# Shaping an antibody Fv against peptidyl-tRNA hydrolase

The target was a protostome peptidyl-tRNA hydrolase, a type of enzyme that releases peptides from tRNA. The binding site centred on a protruding, partly acidic loop, flanked by a second loop and by a patch of helix and strand.

Target sequence: MSLVQYVVVRGDLNWPVGALIAQGCHSCVSAIVSNLSDEKTREYINALDSMHKVVLKAENAEQLSELSKVLTENEIPFYCWTEQPENIKTCLATVPREKSVLSKYFKQFKLFQ

Starting antibody Fv: VH: QVQLVQSGAEVKKPGSSVKVSCKASGGDFSRSTISWVRQAPGQGLEWMGWISVRYGGANYAQKFQGRVIITADESSNTAYMELNSLKSEDTAVYYCAKIQTTRRRTVHVRDYDISFIWGQGTMVTVSS VL: DIVLTQTPLSLPVSLGDQASISCRSSQSLEDFDGDTYLHWYLQKPGQSPKLLIYKVSNRESGVPDRFSGSGSGTDFTLKISRVEAEDLGVYFCSQSLDGPPLTFGAGTKLELK

Predicted complex (target, then binder):
Amino acid sequence: MSLVQYVVVRGDLNWPVGALIAQGCHSCVSAIVSNLSDEKTREYINALDSMHKVVLKAENAEQLSELSKVLTENEIPFYCWTEQPENIKTCLATVPREKSVLSKYFKQFKLFQ
Amino acid sequence: QVQLVQSGAEVKKPGSSVKVSCKASGGDFSRSTISWVRQAPGQGLEWMGWISVRYGGANYAQKFQGRVIITADESSNTAYMELNSLKSEDTAVYYCAKIQTTRRRTVHVRDYDISFIWGQGTMVTVSS
Amino acid sequence: DIVLTQTPLSLPVSLGDQASISCRSSQSLEDFDGDTYLHWYLQKPGQSPKLLIYKVSNRESGVPDRFSGSGSGTDFTLKISRVEAEDLGVYFCSQSLDGPPLTFGAGTKLELK
Repeated sequence: MSLVQYVVVRGDLNWPVGALIAQGCHSCVSAIVSNLSDEKTREYINALDSMHKVVLKAENAEQLSELSKVLTENEIPFYCWTEQPENIKTCLATVPREKSVLSKYFKQFKLFQ
Repeated sequence: QVQLVQSGAEVKKPGSSVKVSCKASGGDFSRSTISWVRQAPGQGLEWMGWISVRYGGANYAQKFQGRVIITADESSNTAYMELNSLKSEDTAVYYCAKIQTTRRRTVHVRDYDISFIWGQGTMVTVSS
Repeated sequence: DIVLTQTPLSLPVSLGDQASISCRSSQSLEDFDGDTYLHWYLQKPGQSPKLLIYKVSNRESGVPDRFSGSGSGTDFTLKISRVEAEDLGVYFCSQSLDGPPLTFGAGTKLELK
């Protein structure tokens, strides 16, 4: 019930809204499918009507790279999508966790509006 | 197999604009990522910006923000770079370059080998 | 902003010499996937740059095996085991860590003594 994915989308690409939404979809699906052995991930997908996401904006590529390092150091699984053929990182999604576990790593990001 | 052919040399007056074209042949232009890079005489390479052809979003180096416009026309397989308010220090050879990705198969992750295909360059001379 | 610093800026050689060119990055070019996005180009007079080495050590098709690249993190080296006349020109390192935004070193001119 309190499980969320944190999703950070590049806001500096000047891409159409639909393309940005697709990046979020790619990263979220990949984070789930790559972590099906994770108990919280199974709990999340078994309660689809209660699924929540927090969608935040990255101002540049460096913010995604720094976030990736921080999450890796703290053993929080995630998936950072690289869009082809552009070959750029576009979106990072965490595995599902309680908001209280994740929120401290995302204080520097604003909501994607 | 992929080739980029640029428009011819131009001589411009200060304060004017130049628009350089870059026509792609071979490959799938819609899925192309085109960068623009310039080189002043005797100087190094200076990245100006890039565009995703299919998404139409252009991104510019901070130095050129507000002066450069990068576009692509899928119907003609041509990318364009327009530089406004020309100064003598804008005298340079202007290159377009395409990222060429070749899928490298690995056991667990599909990885891409990246190379770059360059146009022949377009000399732009800005003189009073 | 990633800054690439090449040394030396000029490298006088005799034909048959071994040549070594250094490139240092202001930050690591290693991605969390383990790949390192540092490349080497040769530009001969009057020509566009041509790719020699991609991702540190991978030779582009048609590049002789006398060219080799090495390094990791922030420090990289291009070596030419036996310089030939066709190798003369300006060598650039370049990075593509976050896709199309590229930066280049200032170049190293390989020239005859």

Residues are numbered sequentially along each chain, without an antibody numbering scheme. All structures and effects on binding described here were computed, and none was measured in a laboratory.

At the start, the heavy chain gripped target E83 to E86 and reached the loop around target W15, while the light chain met target A61, S68, C80 and K89. Each design was built on and compared with the baseline, the best design up to that point.

## CDR-H1 and CDR-H2 at the acidic loop

Design 1 made the heavy-chain substitution S52N in CDR-H2, and the predicted effect was negative. Asparagine kept serine's hydrogen bond to target E86 but no longer nestled against it. Nearby, heavy-chain R54 lost its salt bridge to target E86 and its hydrogen bond to the target Q84 backbone. The larger amide probably crowded a network that suited a small hydroxyl.

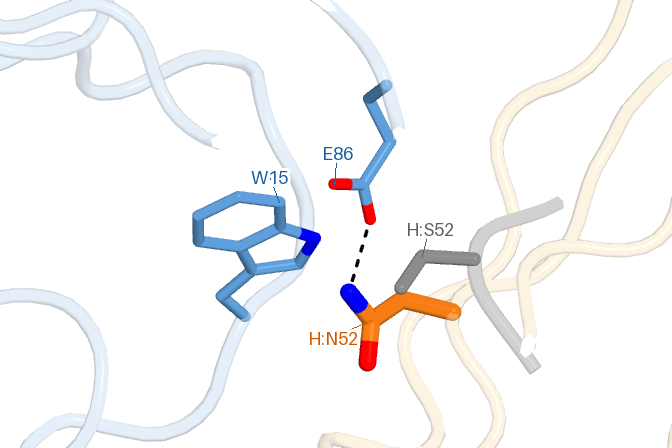
Heavy-chain S52N near target W15 and E86, with the old side chain gray, the new one orange and target residues blue. Here and below, any dashes link polar atoms that lie close in one sampled model; the text counts only contacts that most of the models share.

With heavy-chain R54Y, design 2 was predicted to bind far more weakly. Arginine had formed salt bridges with target E83 and E86 and hydrogen-bonded to the Q84 backbone. The variant could not be placed reliably, so its contacts were uncertain, but a neutral ring offers no counter-charge to those carboxylates.

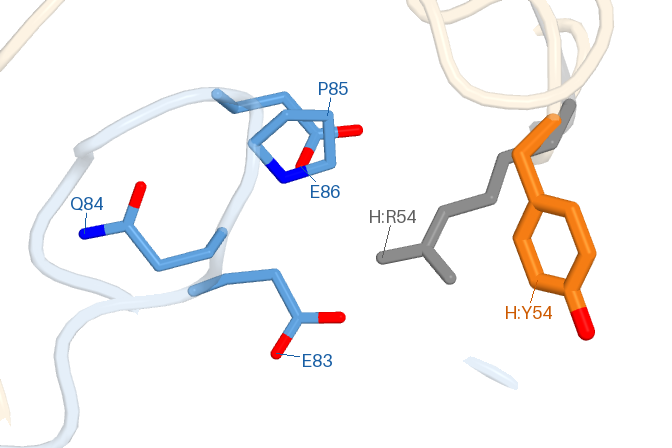
Heavy-chain R54Y with target E83, Q84, P85 and E86.

Design 3 carried heavy-chain T33V in CDR-H1, and the modelled interface improved. Threonine had only grazed target P85 and E86, whereas valine settled against both. Exchanging a hydroxyl for a methyl preserves the branched shape and presumably suited the nonpolar proline ring. This design became the baseline.

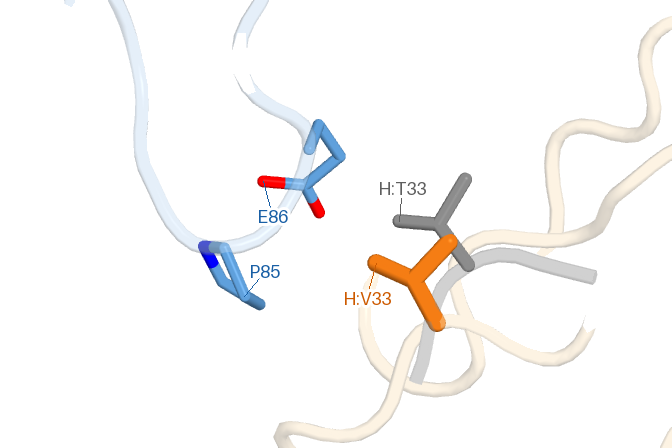
Heavy-chain T33V beside target P85 and E86.

Computed binding went down in design 4, heavy-chain R54L. Leucine made no lasting contact with the target, giving up arginine's salt bridges and backbone hydrogen bond. Together with the tyrosine result, this suggested that the position needed charge and hydrogen-bond donors, which hydrophobic bulk could not replace.

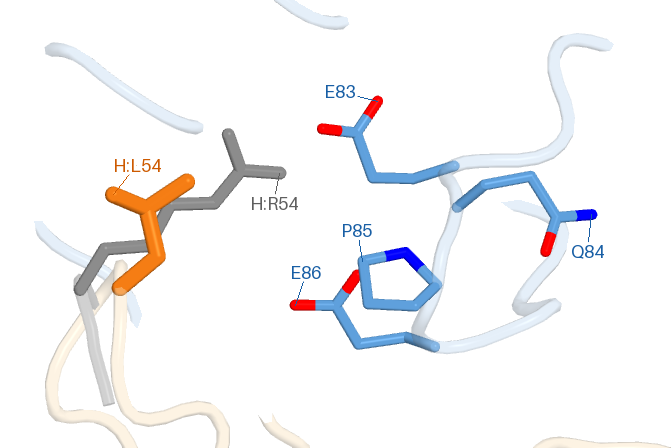
Heavy-chain R54L with target E83 through E86.

Heavy-chain Y55N, in design 5, also had a negative predicted effect. The CDR-H2 tyrosine had lain against target W15, P16, A19 and E86 and hydrogen-bonded to E83. Asparagine still touched W15 and A19 and found a hydrogen bond to E86, but lost P16 and E83. A small amide apparently covered this largely nonpolar patch less well than a ring.

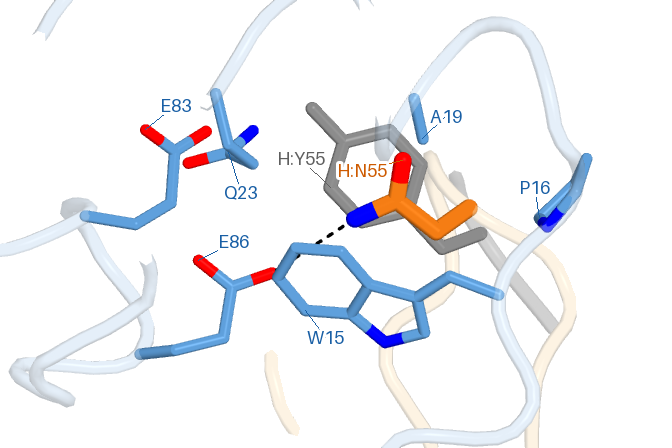
Heavy-chain Y55N among target W15, P16, A19, E83 and E86.

## CDR-L1 and the flanks of the site

Design 6, light-chain F32I in CDR-L1, was predicted to bind more tightly. Phenylalanine had rested on target S68 and K69, while isoleucine reached S65, S68, F78, C80 and K89. Light-chain D33 also gained a salt bridge to target K89. The compact, branched side chain seemed to fit better between helix and strand, and it joined the baseline.

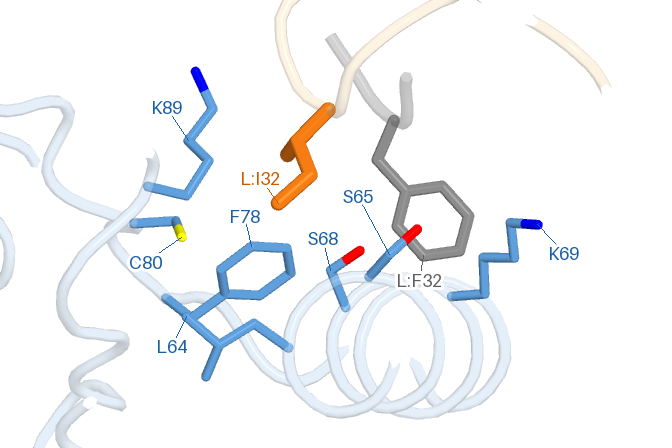
Light-chain F32I near target S65, S68, K69, F78, C80 and K89.

Design 7 combined heavy-chain Y55S/Y112E with light-chain D33A, and the modelled interface deteriorated sharply. Serine retained only target W15 from the tyrosine's patch. Glutamate at CDR-H3 position 112 lost contact with target Q84, and alanine removed a salt bridge to target K89. Light-chain D31 lost its own bridge to that lysine too. Any of the substitutions could have contributed.

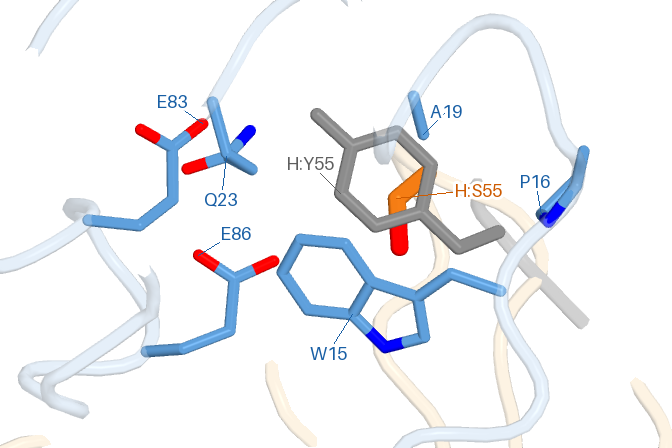
Heavy-chain Y55S with target W15, P16, A19, E83 and E86.

For design 8, heavy-chain N59T/I99E/Y112F, computed binding fell. Threonine in CDR-H2 lacked asparagine's hydrogen bond to the target L13 backbone. In CDR-H3, glutamate brought a negative charge near target E86, while phenylalanine kept target Q84 and added N87. Light-chain I32 also lost much of its packing. The missing bond and the like charges were plausible causes, but neither was isolated.

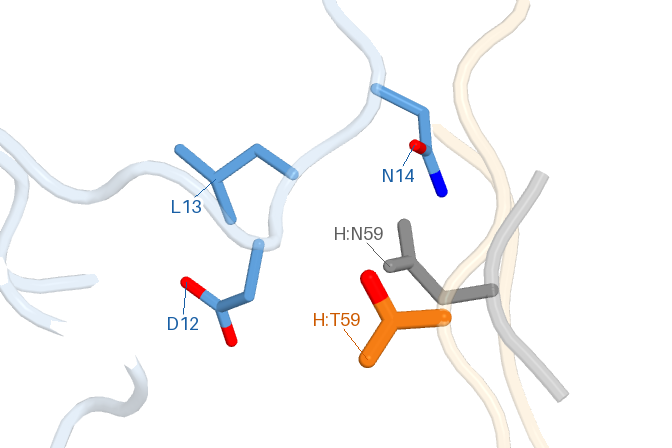
Heavy-chain N59T beside target D12, L13 and N14.

## CDR-H3 and the periphery

Light-chain E60Y left predicted binding essentially unchanged in design 9. Neither side chain at this CDR-L2 position engaged the target, and a new contact between heavy-chain W50 and target W15 brought no clear benefit. The baseline was kept.

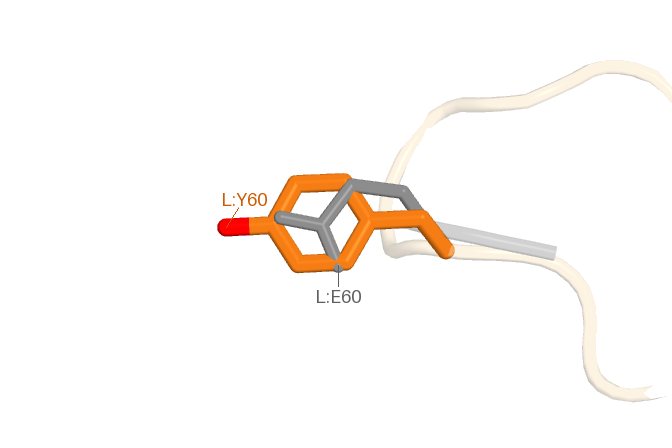
Light-chain E60Y, with no target residue close enough to be drawn.

Design 10, heavy-chain V107G, was likewise neutral in the prediction and was set aside. Neither valine nor glycine at this CDR-H3 position held on to the target, so removing the side chain cost no contact.

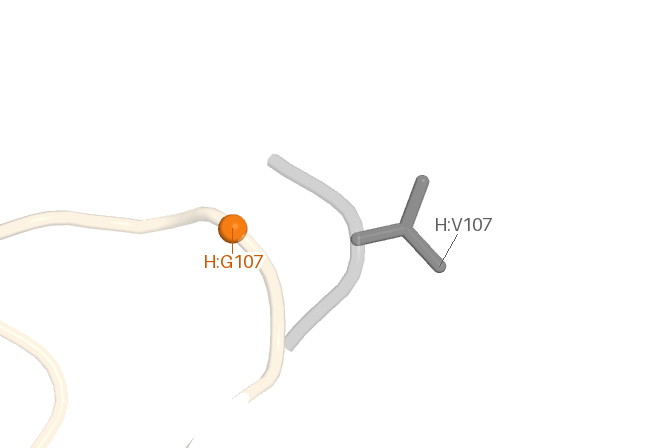
Heavy-chain V107G, with no target residue within drawing range.

In design 11, heavy-chain G57A/I99L, computed binding went up. The CDR-H2 glycine had only skirted target L13 to W15, whereas alanine sat against N14. Leucine in CDR-H3 brushed target E86 and N87 as well as P85, which isoleucine had grazed. Heavy-chain Y55 lost its contacts with target E83 and E86, suggesting that these were dispensable. Both substitutions entered the baseline, their separate contributions unknown.

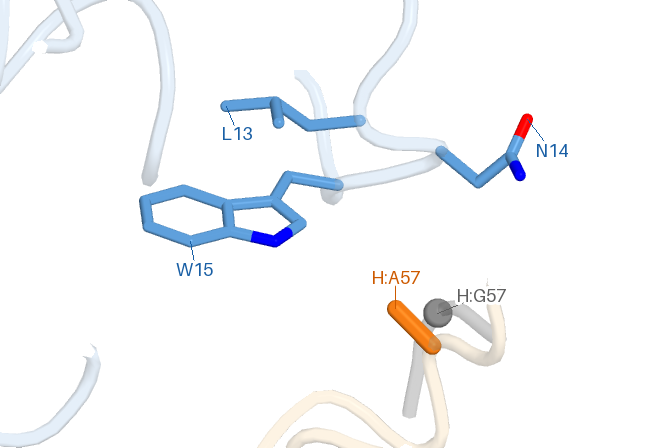
Heavy-chain G57A beside target L13, N14 and W15.

Design 12 introduced heavy-chain I114V/S115Y in CDR-H3, with no appreciable predicted effect. Valine met target N87 more closely than isoleucine had, and position 115 stayed clear of the target. Heavy-chain L99 gained packing against target E86, but heavy-chain T101 lost its hydrogen bond to target Q84, so the changes may have cancelled.

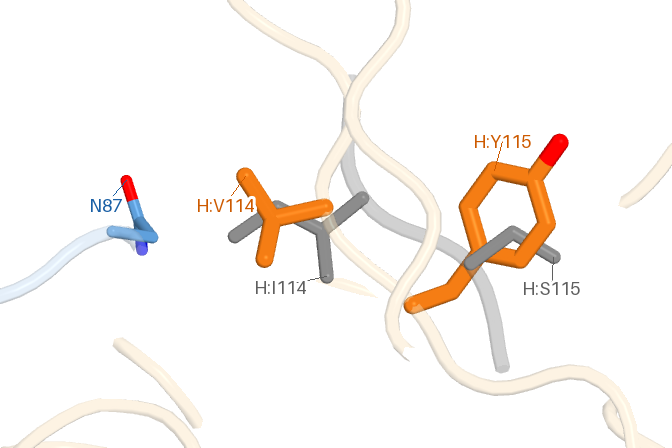
Heavy-chain I114V/S115Y near target N87.

Heavy-chain I114V alone, in design 13, also left computed binding level. Here valine, like isoleucine, only skimmed target N87, although heavy-chain L99 again closed on target E86. Neither substitution from design 12 therefore appeared to matter much, and neither was kept.

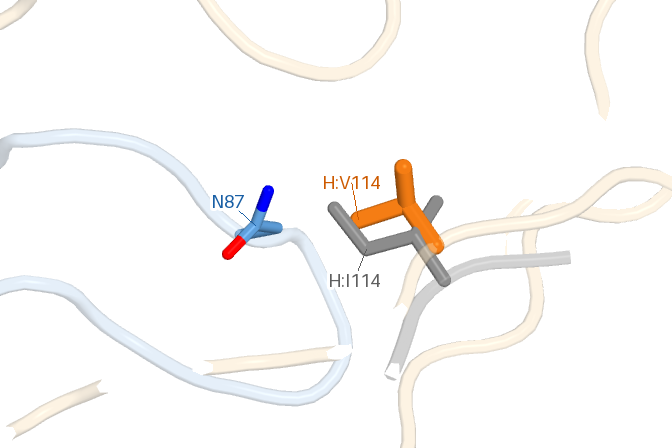
Heavy-chain I114V near target N87.

Design 14 joined heavy-chain R103P/V109K in CDR-H3 with light-chain P101V in CDR-L3, and the modelled interface improved. None of these positions made a persistent target contact before or after. Elsewhere, light-chain G99 gained a backbone-to-backbone hydrogen bond with target N87, and heavy-chain L99 leaned on target E86. Because proline restricts the backbone, adding one and removing another may have reshaped the loops, but no single substitution could be credited. All three passed into the baseline.

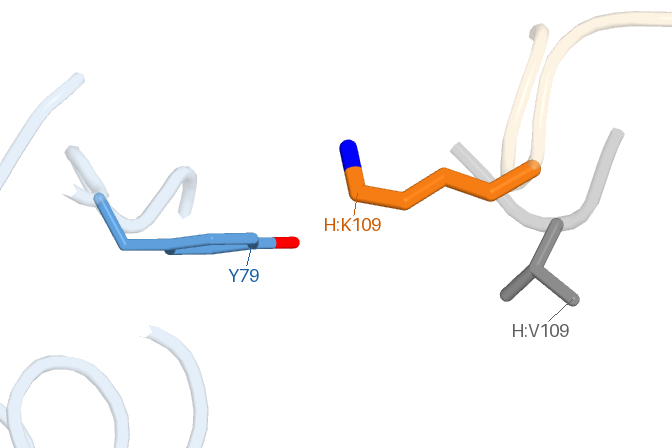
Heavy-chain V109K with target Y79.

## Side chains around target W15, P85 and K89

Design 15, heavy-chain Y55D, was predicted to bind much more weakly. Aspartate still touched target W15 and P16, but lost A19 and placed its charge close to target E86. Repulsion probably compounded the loss of the ring, consistent with the smaller setback for neutral asparagine.

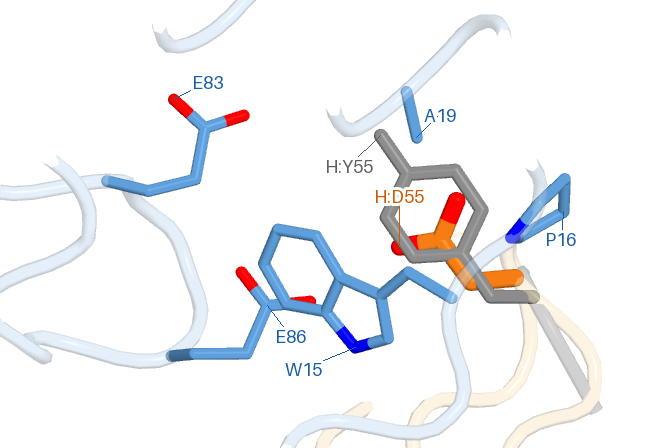
Heavy-chain Y55D among target W15, P16, A19, E83 and E86.

The predicted effect of design 16, heavy-chain T101L with light-chain D31F, was negative. Leucine in CDR-H3 lay against target P85 and N87 but gave up threonine's hydrogen bond to Q84. Phenylalanine in CDR-L1 touched target S65 and K89 but forfeited aspartate's salt bridge to K89. The added nonpolar contact apparently did not repay these polar losses, whose individual costs were unresolved.

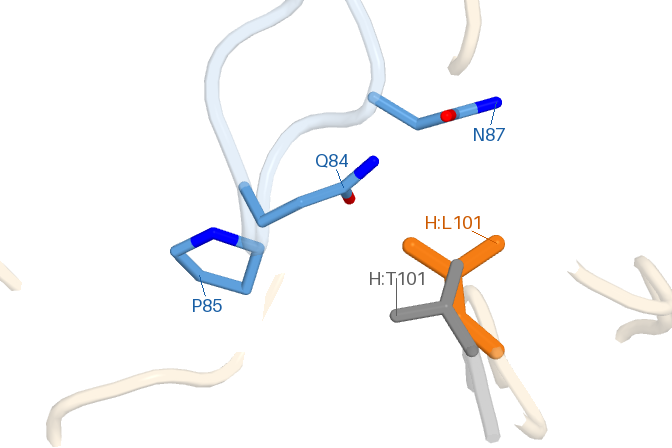
Heavy-chain T101L beside target Q84, P85 and N87.

With heavy-chain V33M in design 17, computed binding dropped steeply. Methionine touched target P85 and E86 just as valine had, while heavy-chain L99 lost its contact with target E86. The contacts alone did not explain so large a drop, though the longer side chain may have overfilled a tight space.

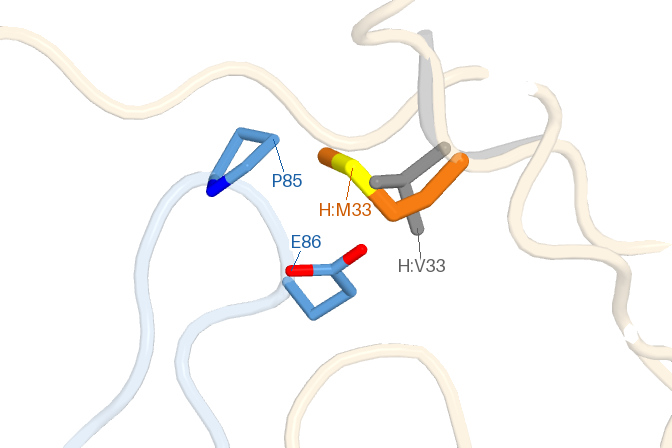
Heavy-chain V33M beside target P85 and E86.

## What the target wants from a binder

The best design overall was design 14, carrying heavy-chain T33V/G57A/I99L/R103P/V109K and light-chain F32I/P101V. Its interface was modelled with confidence, and it was predicted to bind far more tightly than the starting Fv.

Final sequence: VH: QVQLVQSGAEVKKPGSSVKVSCKASGGDFSRSVISWVRQAPGQGLEWMGWISVRYGAANYAQKFQGRVIITADESSNTAYMELNSLKSEDTAVYYCAKLQTTPRRTVHKRDYDISFIWGQGTMVTVSS VL: DIVLTQTPLSLPVSLGDQASISCRSSQSLEDIDGDTYLHWYLQKPGQSPKLLIYKVSNRESGVPDRFSGSGSGTDFTLKISRVEAEDLGVYFCSQSLDGPVLTFGAGTKLELK

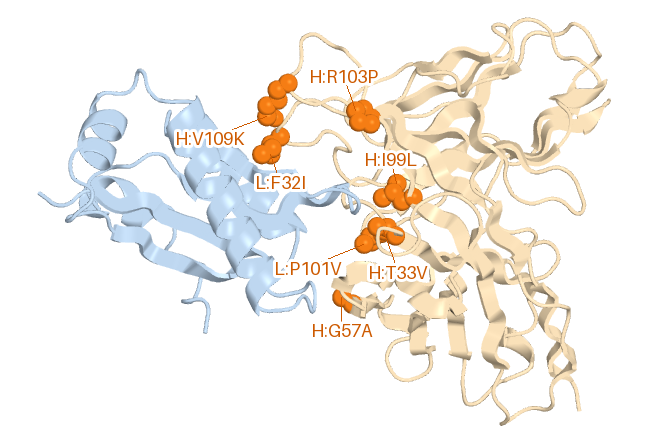
The final complex, with the target pale blue, the binder pale orange and side chains that differ from the start as orange spheres.

At the target's acidic loop, the predictions favored heavy-chain R54 to pair with target E83 and E86, a small hydroxyl at heavy-chain 52, and a compact hydrophobe at heavy-chain 33 against target P85. On the flanks, they favored an aromatic ring at heavy-chain 55 over target W15, P16 and A19, and a branched aliphatic side chain at light-chain 32 near target S68 and C80.

Evidence from combined substitutions was less certain. It supported heavy-chain A57 and L99, the hydrogen bonds from heavy-chain N59 and T101, and the light-chain D31 and D33 carboxylates at target K89.

The predictions argued against removing the charge at heavy-chain 54, shrinking heavy-chain 55, lengthening heavy-chain 33 or 52, placing an acid beside target E86, and trading established polar bonds for hydrophobic bulk.